Student: The target is cysteine hydrolase, with this sequence: MKKALIVIDVQNYFINEHTAHIPSRIAEYIGRNGSEYGAVLFTKFVNNEKSNFFLAHGWDKCTEPPETDIHPTLARLANNGNSHVFEKDTFSAFKNQRLVDVLRKKGINEIHLCGTDTEACVLSSAYDGFDLGFTVKVLTDLCGTMNGAEFQESAKKIIEWTFERPAANNARKTMP

The starting binder is: SDLYSDEEFADLPEFDKKMGKLYKEVKEYFKENPELKKEYEELYKYMKAMDYKKAKKYFDKAKS

Backbone model:
């Protein structure tokens, strides 16, 4: 089975007291396990005046450095000689067609997701990856959210229900 | 092959811990001192640059 790791939006803006541990945990994970992946890819959220975050919600953060910079702990990994950094102004990483094309060209059929925010860009990317036909695994110990423990635990419940517990059909009485 | 030297890699969790503590302390201090909004905005720039030394120095000065 050919798999890719996608590191979602681990950028300076998305680091606070709730997520500060995430960059080093991901760096350590890649150091130990990165050779098992056919690709290690990074996404970079870059907001702008045409994004739906700006237009629909008036949310104007993360538009320029240093907020948009990939966290320094991960910057060298992201810029390694085969680095694939994919910019987006959406929740889902899979709205970037170049990302999808790279995964298809490399014959990837399984994606592992980590990064920030668990309930937002990570969760939306998990659903889109599933809908695009990938086997999806979310590495929840490598995910965090600026919004704190309640959001993190809620997102983990949804992720575990949807992607990690398919054998509990009675617990998923409405799964299509 | 190495992203970081062994020495640099050993320091990654400590840097992240220091930034996390700083974010927590800054949030608590300025919640109790909302009149210091301009000081917070300047400090925020250093924190979002991940410049621990400048952020810590500025924060300590703002508290004095």

Tutor: All structures and binding outcomes here are predictions from modeled complexes, not measurements.

Student: Binder F15 rests against target H71, Y23 lies along target I15, N16 and E17 and hydrogen-bonds to I15's backbone, and K27 forms a salt bridge with target E17. Does F15N+Y23H+K27H likely improve, impair or maintain binding?

Tutor: It likely impairs it greatly, and no reliable pose emerges. Mostly neutral histidine is probably a poor partner for acidic E17, but any of the replacements could be responsible.

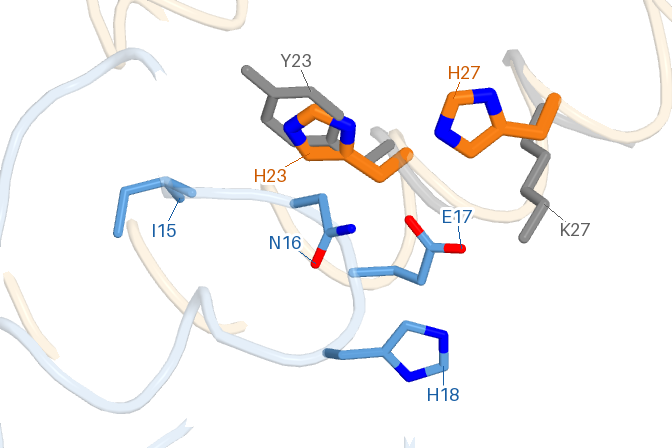
Y23H and K27H overlaid on the earlier pose near target I15 to H18, with old side chains gray, new ones orange and target residues blue. Only one of the repeated predictions is pictured each time, with dashes for its possible hydrogen bonds; a bond that most other predictions lack is treated as absent in the text.

Student: Binder L3 touches target R76 and L77. K48, in the second helix, hydrogen-bonds to target N12, Y13 and I15 and lies against E67. Is L3E+K48V likely to strengthen binding?

Tutor: No, it is probably neutral, so the baseline stays. E3 makes no lasting contact, while V48 keeps the backbone bond to N12 and touches E67. Lysine's extra bonds seem dispensable here.

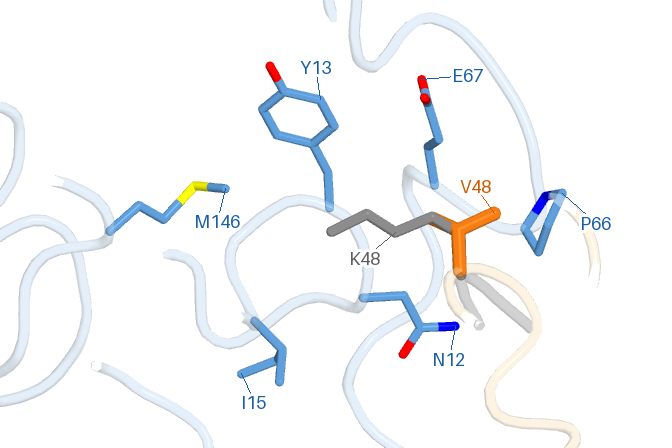
K48V beside target N12, Y13, I15 and E67.

Student: Binder loop residue Y4 bonds to target T73's backbone and touches R76, while M50 nestles among target N12, I15, H71 and P72. Claim: Y4D+M50F and the baseline bind about equally. True or false?

Tutor: False; predicted binding is far worse, with no dependable pose. Aspartate may lack tyrosine's reach, or a rigid ring may not fit where methionine bends.

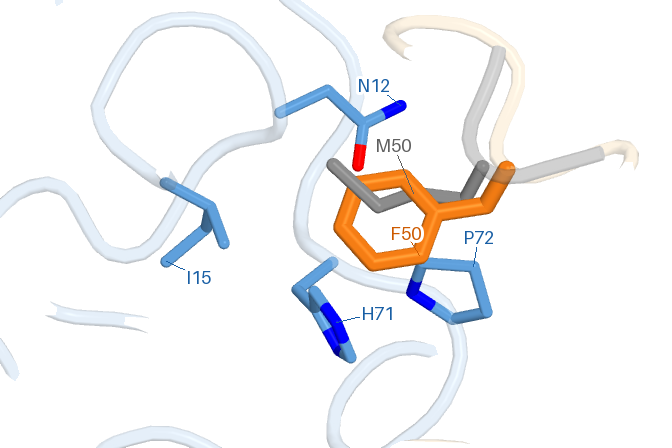
M50F among target N12, I15, H71 and P72.

Student: Binder D2 has no lasting contact, K48 bonds to the target's N12 loop, and A49 touches target P66. Does D2W+K48T+A49Y improve predicted binding?

Tutor: No, it makes it worse, and the placement is uncertain. Tyrosine might crowd P66, though that effect isn't isolated.

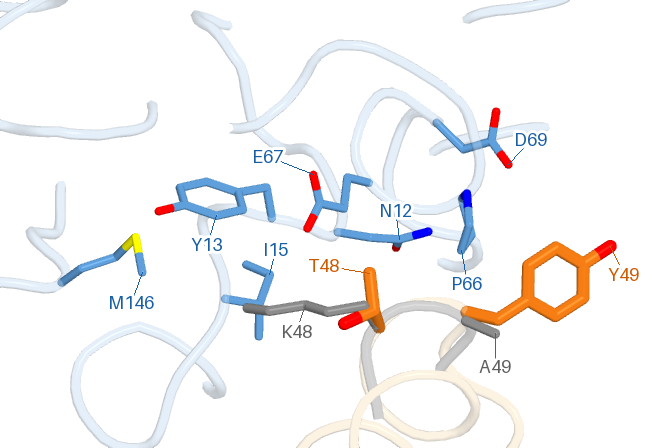
K48T and A49Y near target N12, P66 and E67.

Student: Binder P13, in the first helix, only grazes target S24. Up, down or flat: how does P13K affect predicted binding?

Tutor: Up, by a lot, and it becomes the baseline. K13 forms a salt bridge with target E28. This single replacement earns the credit, probably by supplying a complementary charge on a long side chain.

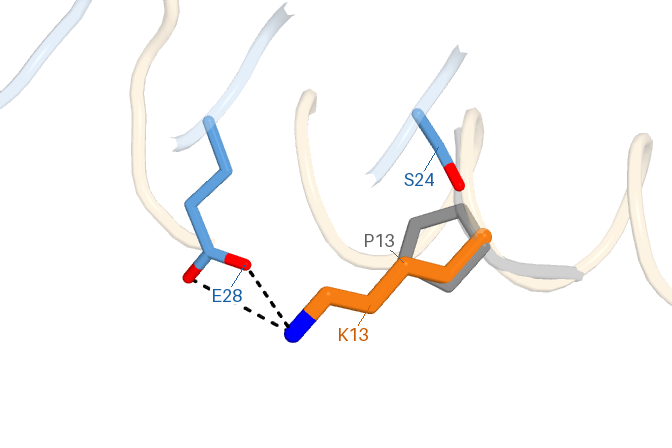
P13K beside target S24 and E28.

Student: Binder Y4 bonds to target T73, K48 to the target's N12 loop, and M50 sits by target I15 and H71. Estimate whether Y4W+K48L+M50R improves, impairs or maintains binding.

Tutor: It likely impairs it severely. W4 only brushes the target, L48 packs without hydrogen bonds, and R50 bonds to H71 but leaves N12 and I15. Binder Y23 and Y44 also lose hydrogen bonds, suggesting a widely loosened fit.

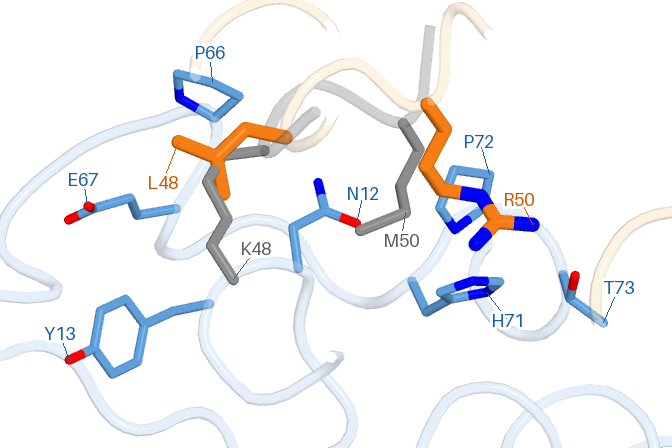
K48L and M50R near target N12, E67, H71 and P72.

Student: Binder F9 lies against target A27 and E28, K24 skims target E17, and K48 bonds to the target's N12 loop. Is F9H+K24L+K48L likely to strengthen binding?

Tutor: No, it probably weakens it greatly, leaving no convincing pose. Both K48L variants fare poorly, but neither tests leucine alone.

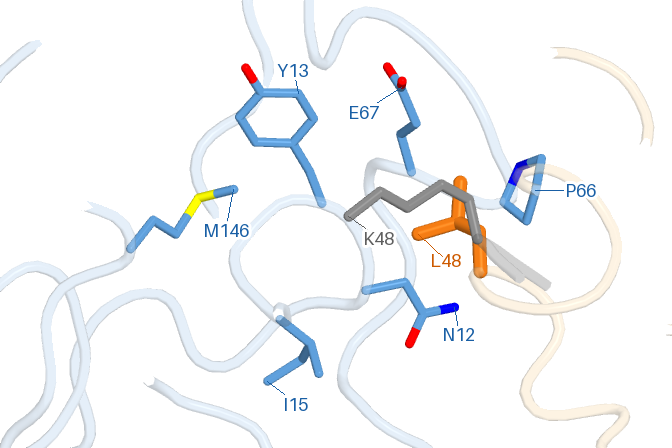
K48L overlaid on the earlier pose near target N12, Y13 and E67.

Student: F9H+K48R changes the same binder ring beside target A27 and E28, and the lysine beside target N12 and E67. Claim: it binds about as well as the baseline. True or false?

Tutor: False; it is predicted to bind better, and both replacements carry forward. H9 keeps the ring's contacts. R48 retains bonds to target N12 and Y13 and adds a salt bridge with E67, a plausible contributor, though H9 may help too.

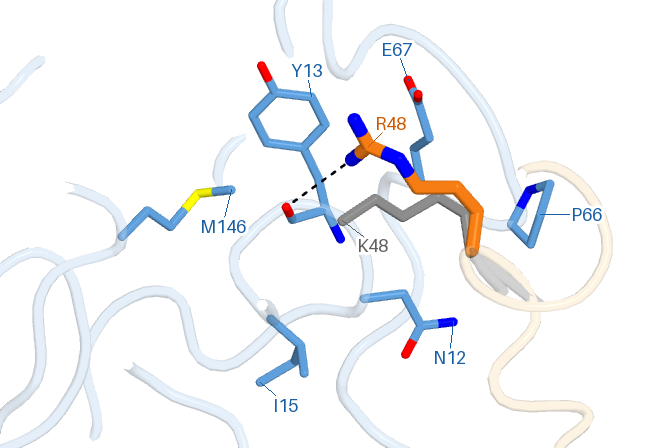
K48R beside target N12, Y13 and E67.

Student: Binder Y4 now touches target A27, R76 and L77 and bonds to T73, while R48 pairs with target E67. Does Y4D+R48V improve predicted binding?

Tutor: No, it is much worse, with no trustworthy pose. Valine at 48 was tolerated earlier, so suspicion falls on losing the tyrosine, although the baseline has since changed.

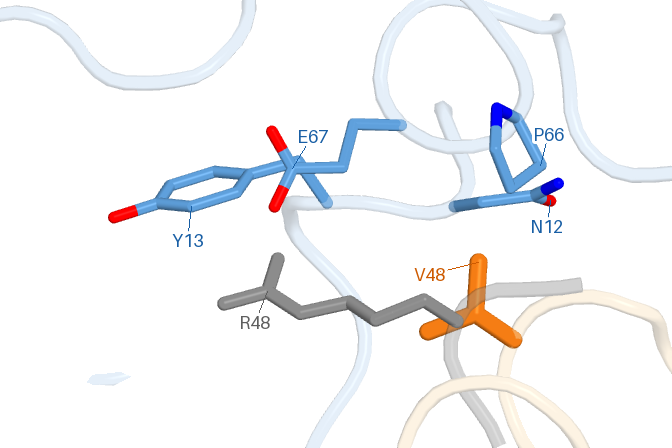
R48V overlaid on the earlier pose near target N12, Y13, P66 and E67.

Student: Binder D2 now touches target G31, and R48 bridges to target E67. Up, down or flat for D2E+R48K?

Tutor: Sharply down in the prediction. E2 leaves G31, and K48 recovers its old hydrogen bonds without the salt bridge. Both charges are preserved, so side-chain geometry may matter.

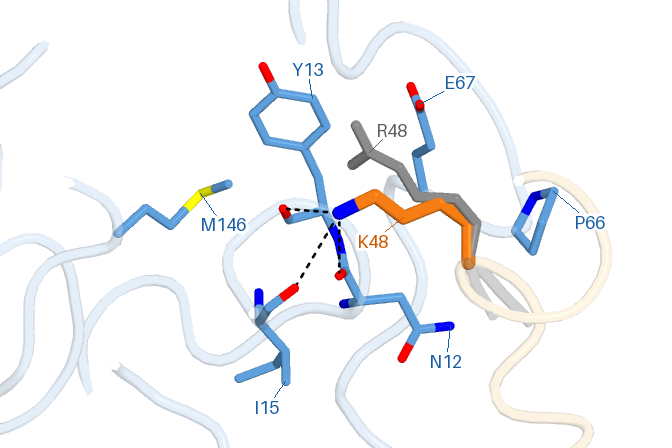
R48K near target N12, Y13, I15 and E67.

Student: Binder Y23 bonds to target I15's backbone, and R48 engages target N12, Y13 and E67. Does Y23F+R48P likely improve, impair or maintain binding?

Tutor: It likely impairs it badly. F23 keeps its packing without the hydrogen bond, while P48 touches only target N12 and I15. The pose shifts, and binder M50 loses those two residues. Proline may distort the helix end.

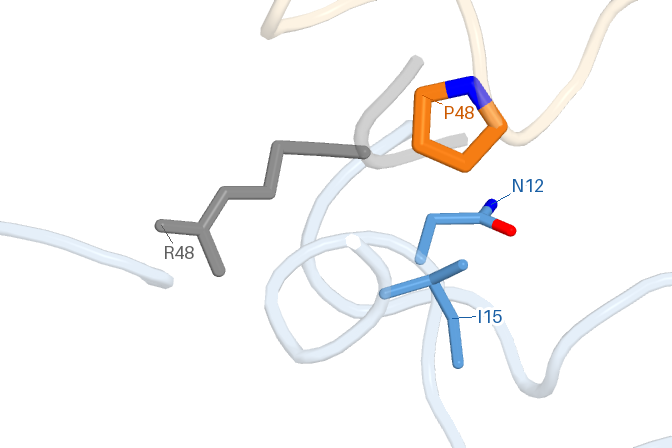
R48P near target N12 and I15, with the old binder overlaid on the new pose.

Student: Binder K13 pairs with target E28, and M50 lies between target I15 and P72. Is K13M+M50W likely to strengthen binding?

Tutor: No, it probably weakens it greatly, and no credible pose results. Methionine cannot form the salt bridge, and tryptophan may be too bulky.

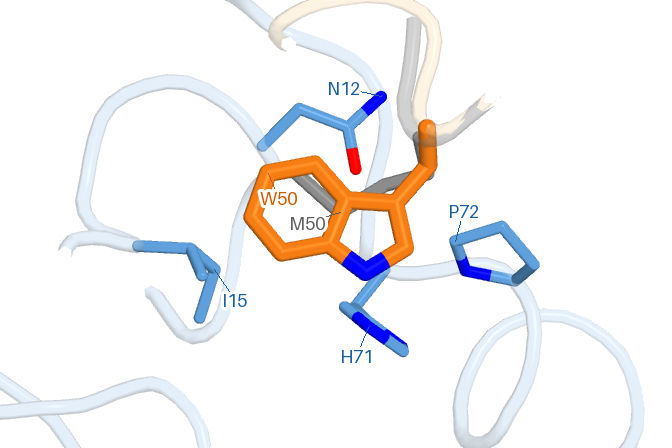
M50W overlaid on the earlier pose among target N12, I15, H71 and P72.

Student: Binder D2 touches target G31, and Y23 covers target I15 to E17. Claim: D2E+Y23V and the baseline bind about equally. True or false?

Tutor: False; predicted binding is far worse, with the pose unresolved. Valine may be too short to cover that loop, but D2E also appeared in another poor variant.

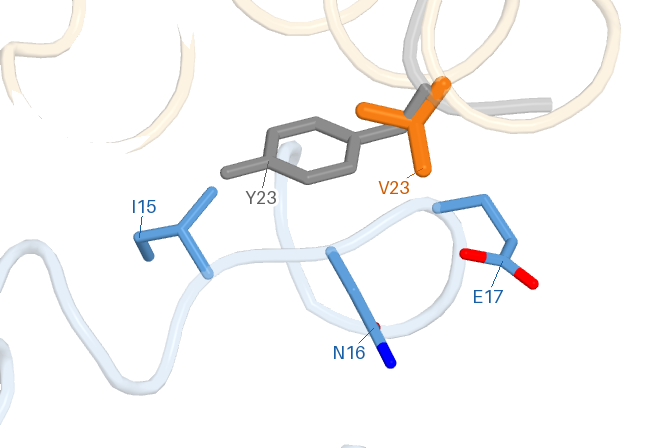
Y23V overlaid on the earlier pose beside target I15, N16 and E17.

Student: Binder L3 touches target L77, H9 meets target A27 and E28, and A10 has no lasting contact. Does L3Y+H9L+A10K improve predicted binding?

Tutor: No, it makes it worse. Y3 moves to target I30, G31 and G34 and bonds to S35's backbone, while binder D2 loses G31. L9 keeps histidine's contacts, and K10 makes none. These contacts don't clearly explain the decline.

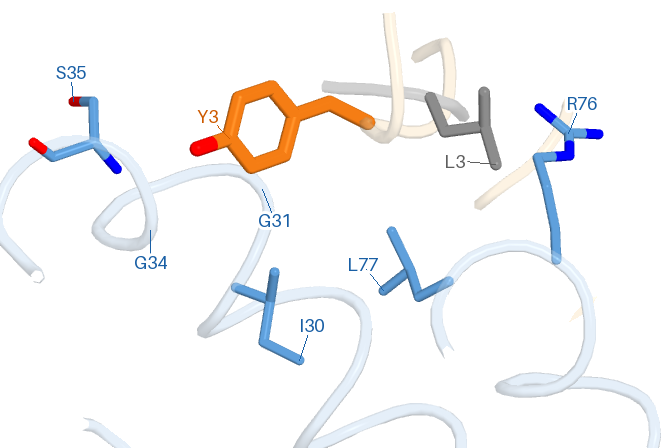
L3Y with target I30, G31, G34, S35 and L77.

Student: Binder L3 touches target L77, K13 pairs with target E28, and D16 sits against target A20 and H21, bonding to S24's side chain and backbone. Up, down or flat for L3A+K13R+D16E?

Tutor: Far down, by prediction, with no reliable placement. Those S24 bonds may need aspartate's exact length, though the other replacements could also matter.

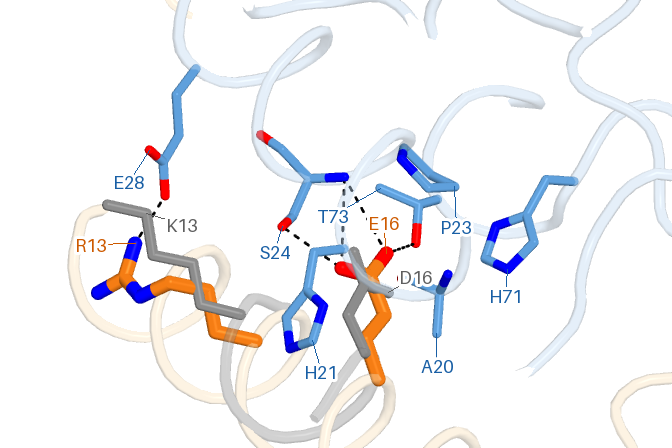
D16E and K13R near target A20, H21, S24 and E28.

Student: Binder Y23 bonds to target I15, K38 has no lasting contact, and R48 bridges to target E67. Estimate whether Y23M+K38E+R48M improves, impairs or maintains binding.

Tutor: It likely improves it, and all three replacements enter the baseline. M23 still covers target I15 to E17, M48 keeps the backbone bond to N12 and touches E67, and E38 stays off the target. Binder Y44 regains a hydrogen bond to E67. Flexible packing may compensate for the lost polar contacts, but no replacement can be credited alone.

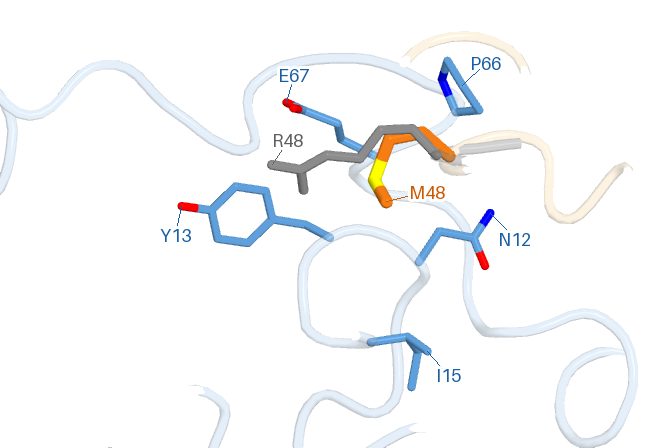
R48M beside target N12, P66 and E67.

Student: Binder E8 only brushes target R76, K27 pairs with target E17, and M50 sits against target H71 and P72. Is E8F+K27E+M50Y likely to strengthen binding?

Tutor: No, it probably weakens it greatly, and the pose is uncertain. E27 would face a like charge, and position 50 again receives a bulky ring.

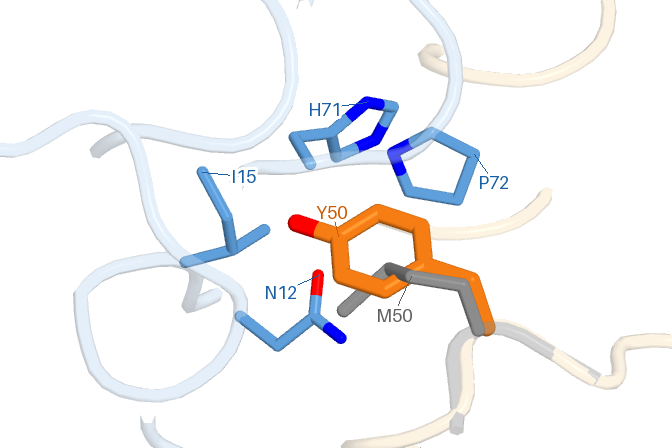
M50Y overlaid on the earlier pose among target N12, I15, H71 and P72.

Student: Binder K27 forms that salt bridge with target E17. Claim: K27R and the baseline bind about equally. True or false?

Tutor: True, about equally in the prediction, so the baseline stays. R27 keeps the bridge and also lies against E17, suggesting that either positive side chain serves.

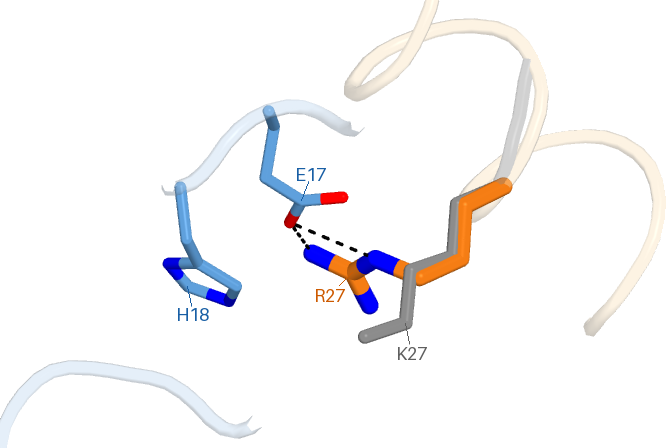
K27R beside target E17 and H18.

Student: Which design comes out best?

Tutor: The one carrying F9H+P13K+Y23M+K38E+K48M, predicted to bind far better than the start, with a confidently modeled interface: SDLYSDEEHADLKEFDKKMGKLMKEVKEYFKENPELKEEYEELYKYMMAMDYKKAKKYFDKAKS

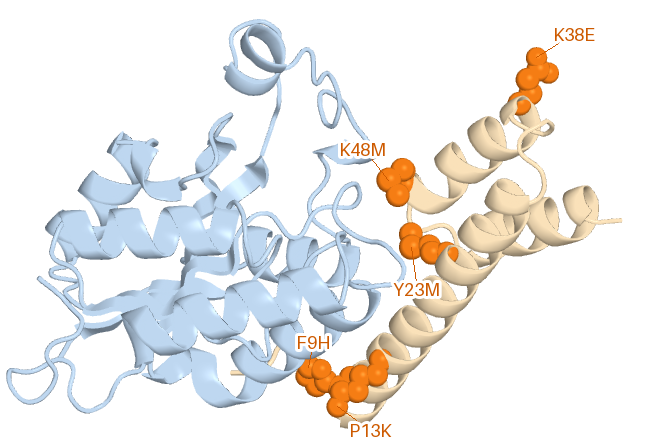
The final complex, with the target pale blue, the binder pale orange and side chains that differ from the start as orange spheres.

Student: What does this target want from a binder?

Tutor: The predictions favor positive side chains facing two target glutamates: lysine at binder 13 for E28, the clearest gain, and lysine or arginine at 27 for E17. They also favor keeping binder Y4 by target T73 and R76, D16 bonded to target S24, and flexible M50 among target N12, I15, H71 and P72, although these were never replaced alone.

Methionine or tyrosine suits binder 23, covering target I15 to E17. At 48, the favored designs use methionine or arginine, keep a backbone bond to target N12 and engage E67 through that residue or binder Y44.

With the caveat that these came in combinations, the predictions argue against rings or arginine at binder 50, aspartate or tryptophan at 4, proline or leucine at 48, glutamate at 2, and giving up the positive charge at 13 or 27.